# Nanobody variants against a GIY-YIG nuclease family protein

The target is a GIY-YIG nuclease family protein: MNWYLYLLECRGGSLYTGITTDVERRYAMHAAGKGARYTRLHPPERIALVVAFDSKSDALKAEYAIKRFSPAEKRRWIAEAGGAAGQPLTAQEDGHR

The starting nanobody, numbered sequentially along its chain, is: QVQLVESGGGLVQPGGSLRLSCAASGFAPPGLLLYRMGWFRQAPGQGLEAVAAIIWISGSTYYADSVKGRFTISRDNSKNTLYLQMNSLRAEDTAVYYCAARLIGPVGDPFNMKVWGQGTLVTVSS

Structure prediction before any mutation:
Amino acid sequence: MNWYLYLLECRGGSLYTGITTDVERRYAMHAAGKGARYTRLHPPERIALVVAFDSKSDALKAEYAIKRFSPAEKRRWIAEAGGAAGQPLTAQEDGHR
Amino acid sequence: QVQLVESGGGLVQPGGSLRLSCAASGFAPPGLLLYRMGWFRQAPGQGLEAVAAIIWISGSTYYADSVKGRFTISRDNSKNTLYLQMNSLRAEDTAVYYCAARLIGPVGDPFNMKVWGQGTLVTVSS
């Protein structure tokens, strides 16, 4: 069973990190103000990155570590993993955002 | 520029042991934490075979069936170094061994490029 780690770009330019088995459903909850306290106050504007892990344990370990990364480190990861150079804030056609 | 340099190869008798090292340099912060790293090998006249892999951030490991119980992949985050401990070596383990790193990214993304070392030769012979 795949677990996904995702990064959201939120209003104000901040990044939110979470894990889930269903990114579309979880994003809809965040967008509706039902996902987390942080995203209620800073609504998500897009899914910046989605990565898969083979287990919940790996996803949880990654989430813990990534939440401690600086914003610059997270944004570098987004850029390098997507191969993007200034990609739009809307969903990309690469199928992984 | 990111770089991987393998070392530790050589000539060894069947049943012997070797430890390969892969020193990583040039990786921007947060270093190797966002990488899957692994060892691959290529015997003369054969294609590349995946031998072992580790997810740096979680420590989870993966092995080819042909090496399970004999080889151990490990890492030292303080030295940015990946290791392969090879025990109970056999003639069929003779190959050039390569270290590789792949950024963890979107599933099936063809632009998630690998970084490769130049390889180190392991010869298992009497």
């Amino acid at each position: 069973m795949n677990w996904y780690l995702y990064l959201l770009e939120c209003r104000g330019g901040s990044l939110y990190t979470g894990i889930t088995t269903d990114v579309e459903r979880r994003y809809a909850m965040h967008a509706a103000g039902k996902g987390a306290r942080y995203t209620r106050l800073h609504p998500p504007e897009r899914i910046a990155l989605v990565v898969a892990f083979d287990s919940k344990s790996d996803a949880l370990k990654a989430e813990y570590a990534i939440k401690r990364f600086s914003p610059a480190e997270k944004r570098r990861w987004i850029a390098e993993a997507g191969g993007a150079a200034g990609q739009p804030l809307t969903a990309q056609e690469d199928g992984h955002r | 520029q990111v770089q991987l340099v393998e070392s530790g190869g050589g000539l060894v008798q069947p049943g012997g042991s070797l430890r390969l090292s892969c020193a990583a340099s040039g990786f921007a912060p947060p270093g190797l934490l966002l990488y899957r790293m692994g060892w691959f090998r290529q015997a003369p006249g054969q294609g590349l075979e995946a031998v072992a892999a580790i997810i740096w951030i979680s420590g989870s490991t993966y092995y080819a069936d042909s090496v399970k119980g004999r080889f151990t992949i490990s890492r030292d985050n303080s030295k940015n170094t990946l290791y392969l401990q090879m025990n109970s070596l056999r003639a069929e383990d003779t190959a050039v061994y390569y270290c590789a790193a792949r950024l963890i990214g979107p599933v099936g993304d063809p632009f998630n490029m690998k970084v490769w070392g130049q390889g180190t030769l392991v010869t298992v012979s009497s």

All structures and binding effects here are computed predictions rather than measurements.

## Contacts from CDR2 and CDR3

With binder tyrosine 62 mutated to tryptophan and glycine 105 to leucine, the interface is predicted to be weaker than in the starting design, our initial reference. Tyr62 in CDR2 hydrogen-bonds to target Asp54, while Gly105 in CDR3 grazes target Val50, Val51 and Ala81. The variant cannot be placed reliably, and either larger side chain could be responsible.

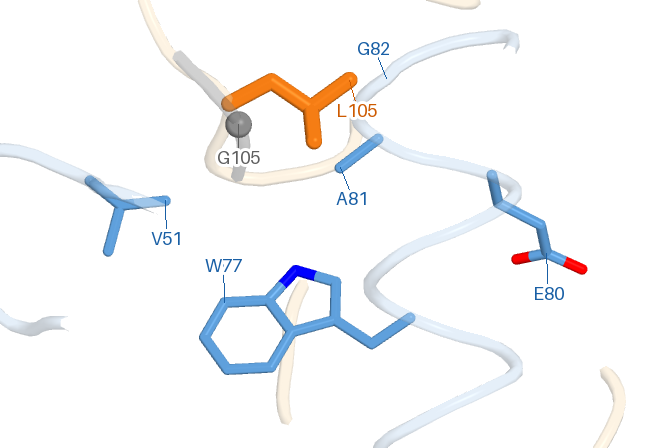
Glycine 105 to leucine, overlaid on the reference pose, with the old residue gray, the new orange, and target residues including Val51 and Ala81 blue. Only one of the repeated predictions is pictured each time, with dashes for its possible hydrogen bonds; the text follows the consensus of the predictions, so the two can differ.

Once leucine 103 becomes tyrosine, the nanobody is expected to bind more loosely. Leu103 in CDR3 rests against target Trp77 and Glu80. The new contacts are uncertain, but this helical surface may suit a compact aliphatic group better than a long, rigid ring.

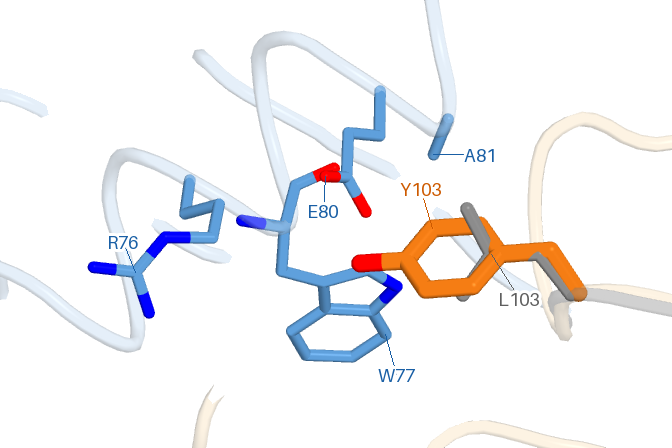
Leucine 103 to tyrosine, overlaid on the reference pose near target Trp77 and Glu80.

Mutating alanine 28 to proline and isoleucine 104 to leucine greatly stabilizes the modelled complex, and this variant becomes the reference. In CDR1, Ala28 brushes target Arg76, whereas Pro28 makes no lasting contact. Leu104 keeps isoleucine's packing on target Val51 and backbone hydrogen bond to Trp77, but loses Phe53. These contacts do not explain the gain. Proline may stiffen its loop, or leucine's branching may fit better, but neither mutation can be credited alone.

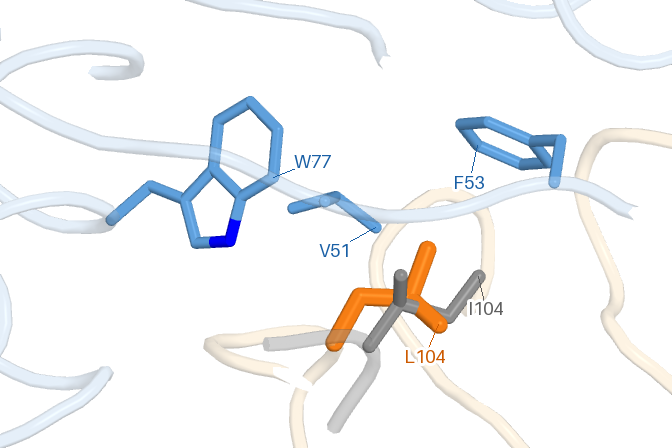
Isoleucine 104 to leucine beside target Val51, Phe53 and Trp77.

## Around target Trp77

Set against this reference, leucine 34 to tyrosine gives far poorer predicted binding. Leu34 in CDR1 sits against target Ile66, Phe69 and Trp77. No dependable pose emerges for the variant, but a bulky ring with a polar hydroxyl plausibly fits this hydrophobic patch badly.

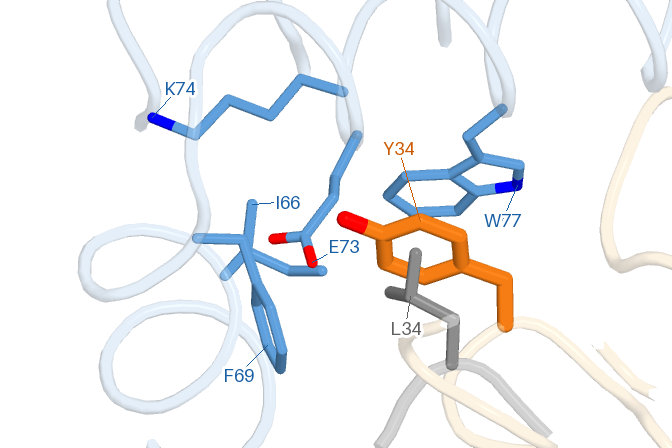
Leucine 34 to tyrosine beside target Ile66, Phe69 and Trp77.

Leucine 104 to histidine is predicted to make a much worse binder. Leucine offers target Val51 a nonpolar partner, whereas histidine has ring nitrogens that are costly to bury without hydrogen bonds. This is a tentative explanation, since the variant's placement is unresolved.

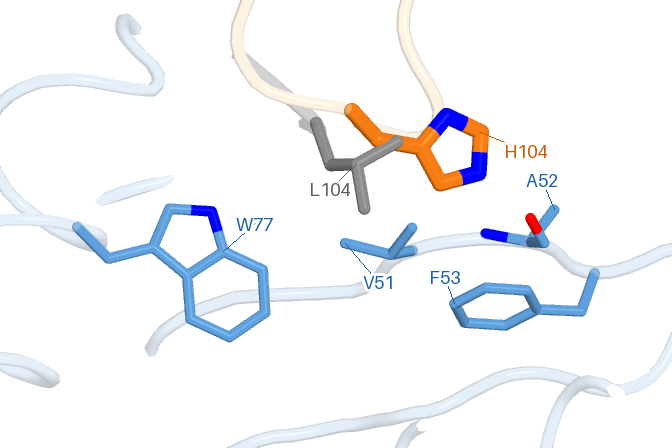
Leucine 104 to histidine, overlaid on the reference pose near target Val51 and Trp77.

The variant carrying serine 58 to tyrosine and leucine 104 to phenylalanine is expected to associate far less readily. Ser58 in CDR2 lies against target Asp58, and Leu104 against target Val51. Either new ring could crowd its site, though there is no trustworthy pose to show it.

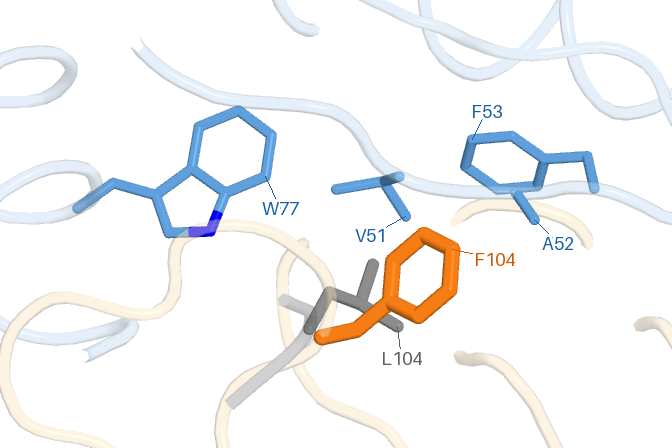
Leucine 104 to phenylalanine, overlaid on the reference pose near target Val51, Ala52, Phe53 and Trp77.

With leucine 34 changed to methionine, the predicted interface weakens. Met34 reaches the same target residues, Ile66, Phe69 and Trp77, but the pose shifts. Keeping the same neighbours does not guarantee the same fit: flexible methionine may fill the space less snugly than branched leucine.

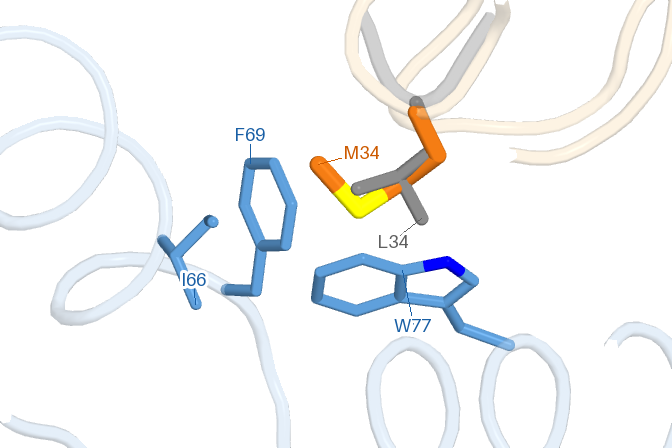
Leucine 34 to methionine beside target Ile66, Phe69 and Trp77.

When leucine 104 alone becomes phenylalanine, modelled binding is much looser. Whether the contacts with target Val51 and Trp77 survive is unclear. Phenylalanine is also hydrophobic, so size or shape is the likely problem. This mutation could by itself account for the loss seen alongside Tyr58.

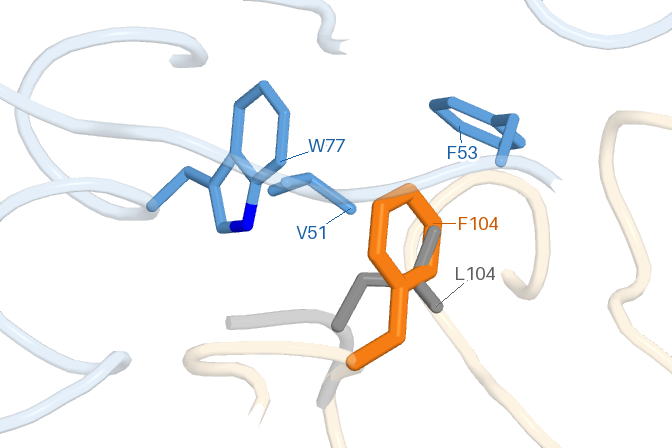
Leucine 104 to phenylalanine, overlaid on the reference pose near target Val51, Phe53 and Trp77.

Mutating proline 30 to lysine and leucine 34 to tryptophan strongly destabilizes the computed complex. Pro30 in CDR1 meets target Phe69 and Glu73, beside the patch that Leu34 covers. The variant has no well-defined placement. Lysine may loosen the loop, or tryptophan may overfill the patch.

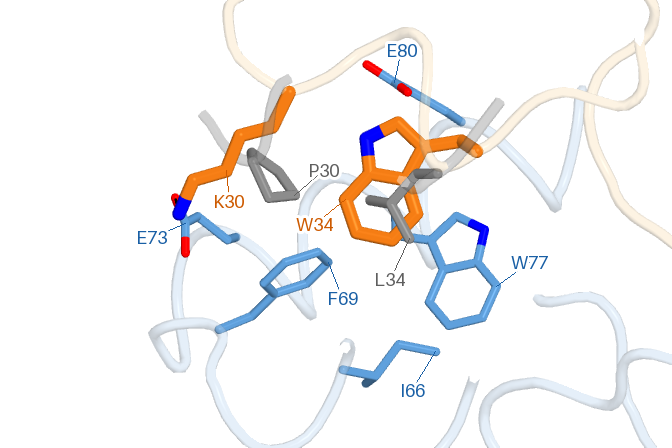
Proline 30 to lysine and leucine 34 to tryptophan near target Phe69, Glu73 and Trp77.

## CDR2 and the periphery

Compared with the reference, proline 30 to tyrosine with isoleucine 57 to tyrosine has far inferior predicted binding. Ile57 in CDR2 nestles among target Phe53, Ala62, Ala65 and Ile66, a nonpolar surface well matched to an aliphatic side chain. Without a reliable pose, disruption there is no more certain than loss of Pro30's fit against target Phe69.

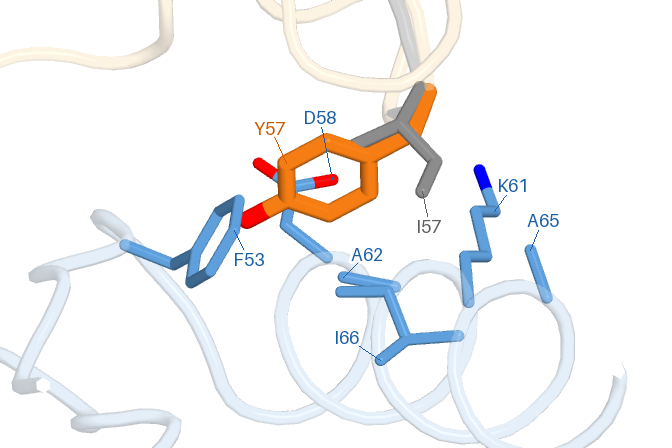
Isoleucine 57 to tyrosine, overlaid on the reference pose near target Phe53, Ala62, Ala65 and Ile66.

Isoleucine 57 to methionine with leucine 104 to phenylalanine is expected to give a much worse binder. Both positions supply hydrophobic packing in the reference, and their new contacts are unresolved. Because Phe104 is already very unfavorable alone, this says little about Met57.

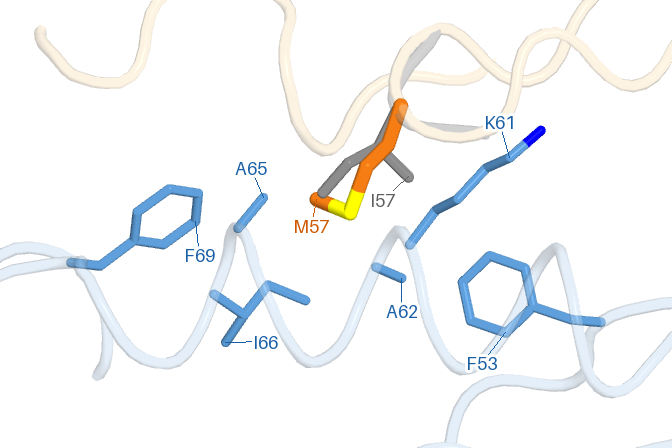
Isoleucine 57 to methionine, overlaid on the reference pose near target Phe53, Ala62 and Ile66.

The valine 115 to tyrosine variant is predicted to associate about as readily as the reference, and is not carried forward. Neither residue at this CDR3 position holds a contact with the target, which may be why the ring is tolerated. Elsewhere, binder Ile57 loses contact with target Phe53 without an evident net cost.

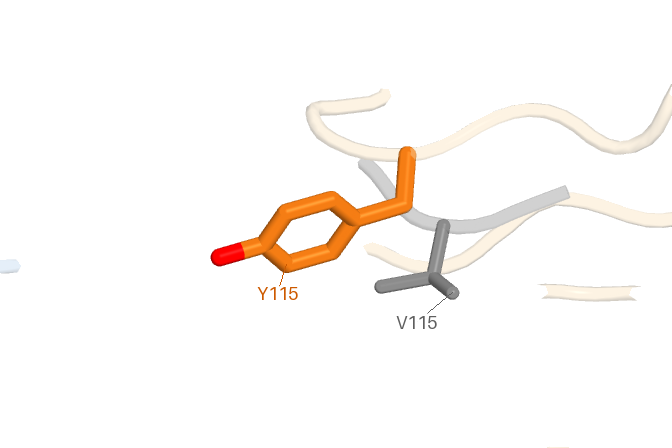
Valine 115 to tyrosine, with no target residue near enough to draw.

With serine 58 mutated to asparagine, the computed interface becomes much weaker. Ser58 sits against target Asp58, and the variant cannot be positioned with confidence. Both side chains are polar and uncharged, so the result suggests there is little room for the larger amide.

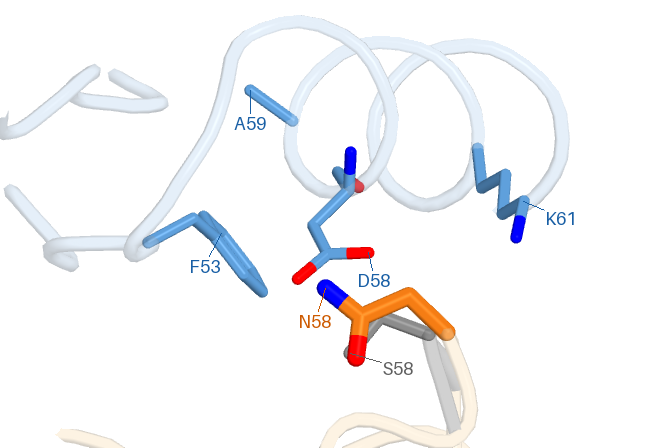
Serine 58 to asparagine, overlaid on the reference pose near target Phe53, Asp58 and Lys61.

## CDR3 and the target strand

Once leucine 104 becomes glycine and glycine 108 becomes serine, the nanobody is predicted to bind far more loosely. It adopts a different pose, in which Gly104 only skims target Val51 and Ala52 and the hydrogen bond to target Trp77 is gone. Position 108 has no persistent contact before or after.

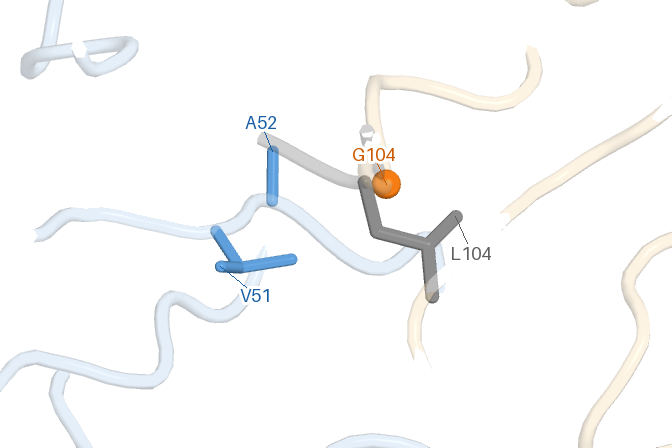
Leucine 104 to glycine near target Val51 and Ala52, with the reference overlaid on the new pose.

Combining leucine 34 to tyrosine with leucine 104 to isoleucine greatly destabilizes the modelled complex. Both leucines engage target Trp77, but their replacements cannot be located reliably. Tyr34 causes a large loss alone, so this pairing does not settle how isoleucine and leucine compare at 104.

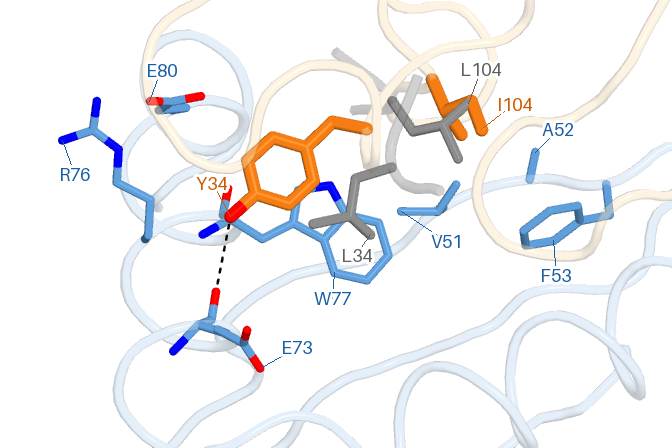
Leucine 34 to tyrosine and leucine 104 to isoleucine near target Val51, Phe53 and Trp77.

Against the reference, leucine 104 to glycine alone shows far inferior predicted binding. It yields no convincing pose, and the loss evidently does not require Ser108. Glycine removes the side chain that covers target Val51, and its flexibility may also unsettle the backbone hydrogen bond to target Trp77.

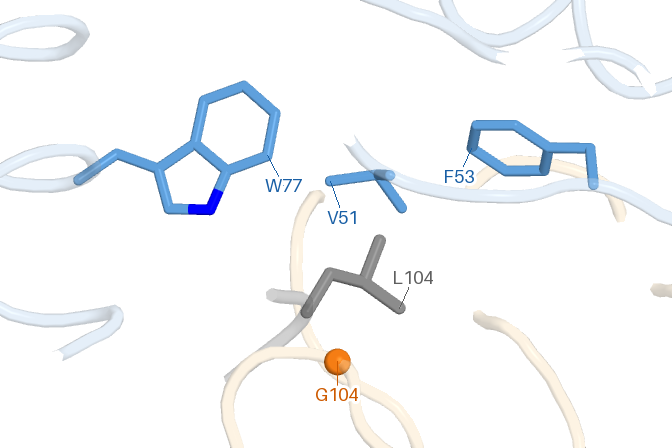
Leucine 104 to glycine, overlaid on the reference pose near target Val51, Phe53 and Trp77.

Proline 106 to valine is predicted to make a better binder and becomes the reference, retaining Pro28 and Leu104. Pro106 lies against target Ala84, whereas Val106 only brushes target Ala81 in a shifted pose. The contacts offer no clear reason for the gain. Removing proline's backbone constraint may let CDR3 settle more comfortably.

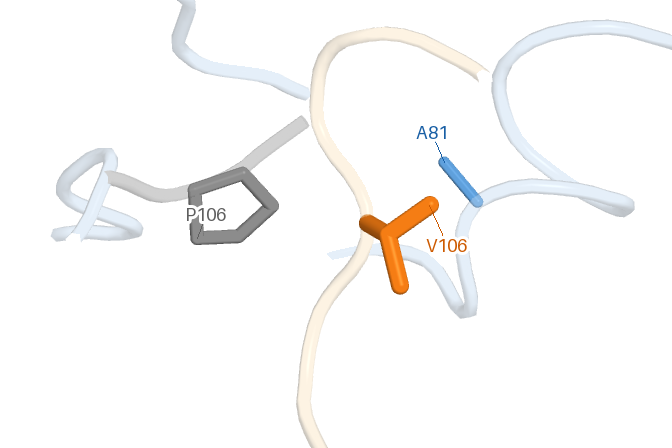
Proline 106 to valine near target Ala81, with the earlier binder overlaid on the new pose.

The variant with glycine 105 to glutamine and valine 107 to tryptophan is expected to associate much less readily than this reference. Contacts stay glancing despite the added bulk: Gln105 with target Val50, Val51 and Ala81, and Trp107 with target Val50, Ala84 and Gln87. As the pose shifts, binder Val106 gains packing and a backbone hydrogen bond with target Val50, while binder Leu103 loses target Ala81. A new hydrogen bond need not mean a better interface.

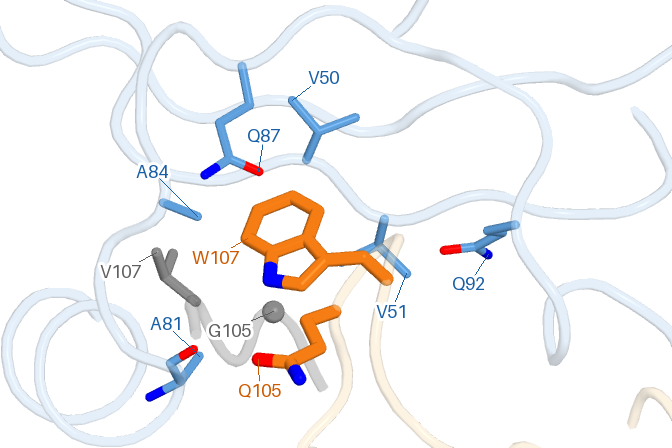
Glycine 105 to glutamine and valine 107 to tryptophan near target Val50, Ala81 and Gln87, with the reference overlaid on the new pose.

## The interface as a whole

The best design carries alanine 28 to proline, isoleucine 104 to leucine and proline 106 to valine. Its predicted binding is far better than the start's, and its interface is modelled with moderate confidence.

Its sequence is: QVQLVESGGGLVQPGGSLRLSCAASGFPPPGLLLYRMGWFRQAPGQGLEAVAAIIWISGSTYYADSVKGRFTISRDNSKNTLYLQMNSLRAEDTAVYYCAARLLGVVGDPFNMKVWGQGTLVTVSS

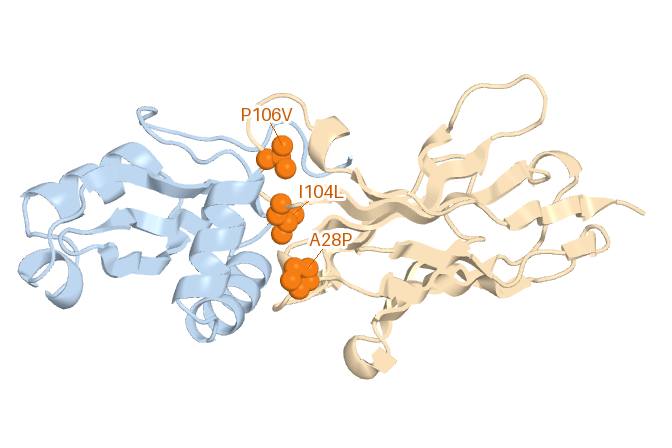
The final complex, with the target pale blue, the binder pale orange and side chains that differ from the start as orange spheres.

The predictions favor medium-sized aliphatic side chains on this target's hydrophobic surfaces. Binder Leu34 covers target Phe69 and Trp77, binder Leu103 meets target Trp77, Glu80 and Ala81, and binder Leu104 rests on target Val51 while its backbone bonds to Trp77. Binder Pro30, Leu33 and Ile57 extend this packing, though none is varied alone.

On the polar side, the predictions favor a small serine at binder position 58. The model also has hydrogen bonds from binder Ser60 to target Asp58, binder Tyr62 to target Asp54, and binder Arg36 to the backbone of target His96.

Within the loops, they favor Pro28 together with Leu104, and valine over proline at 106. They disfavor aromatic rings at 34, 103 and 104, methionine at 34, asparagine at 58, glycine at 104, and enlarging 105 and 107 together.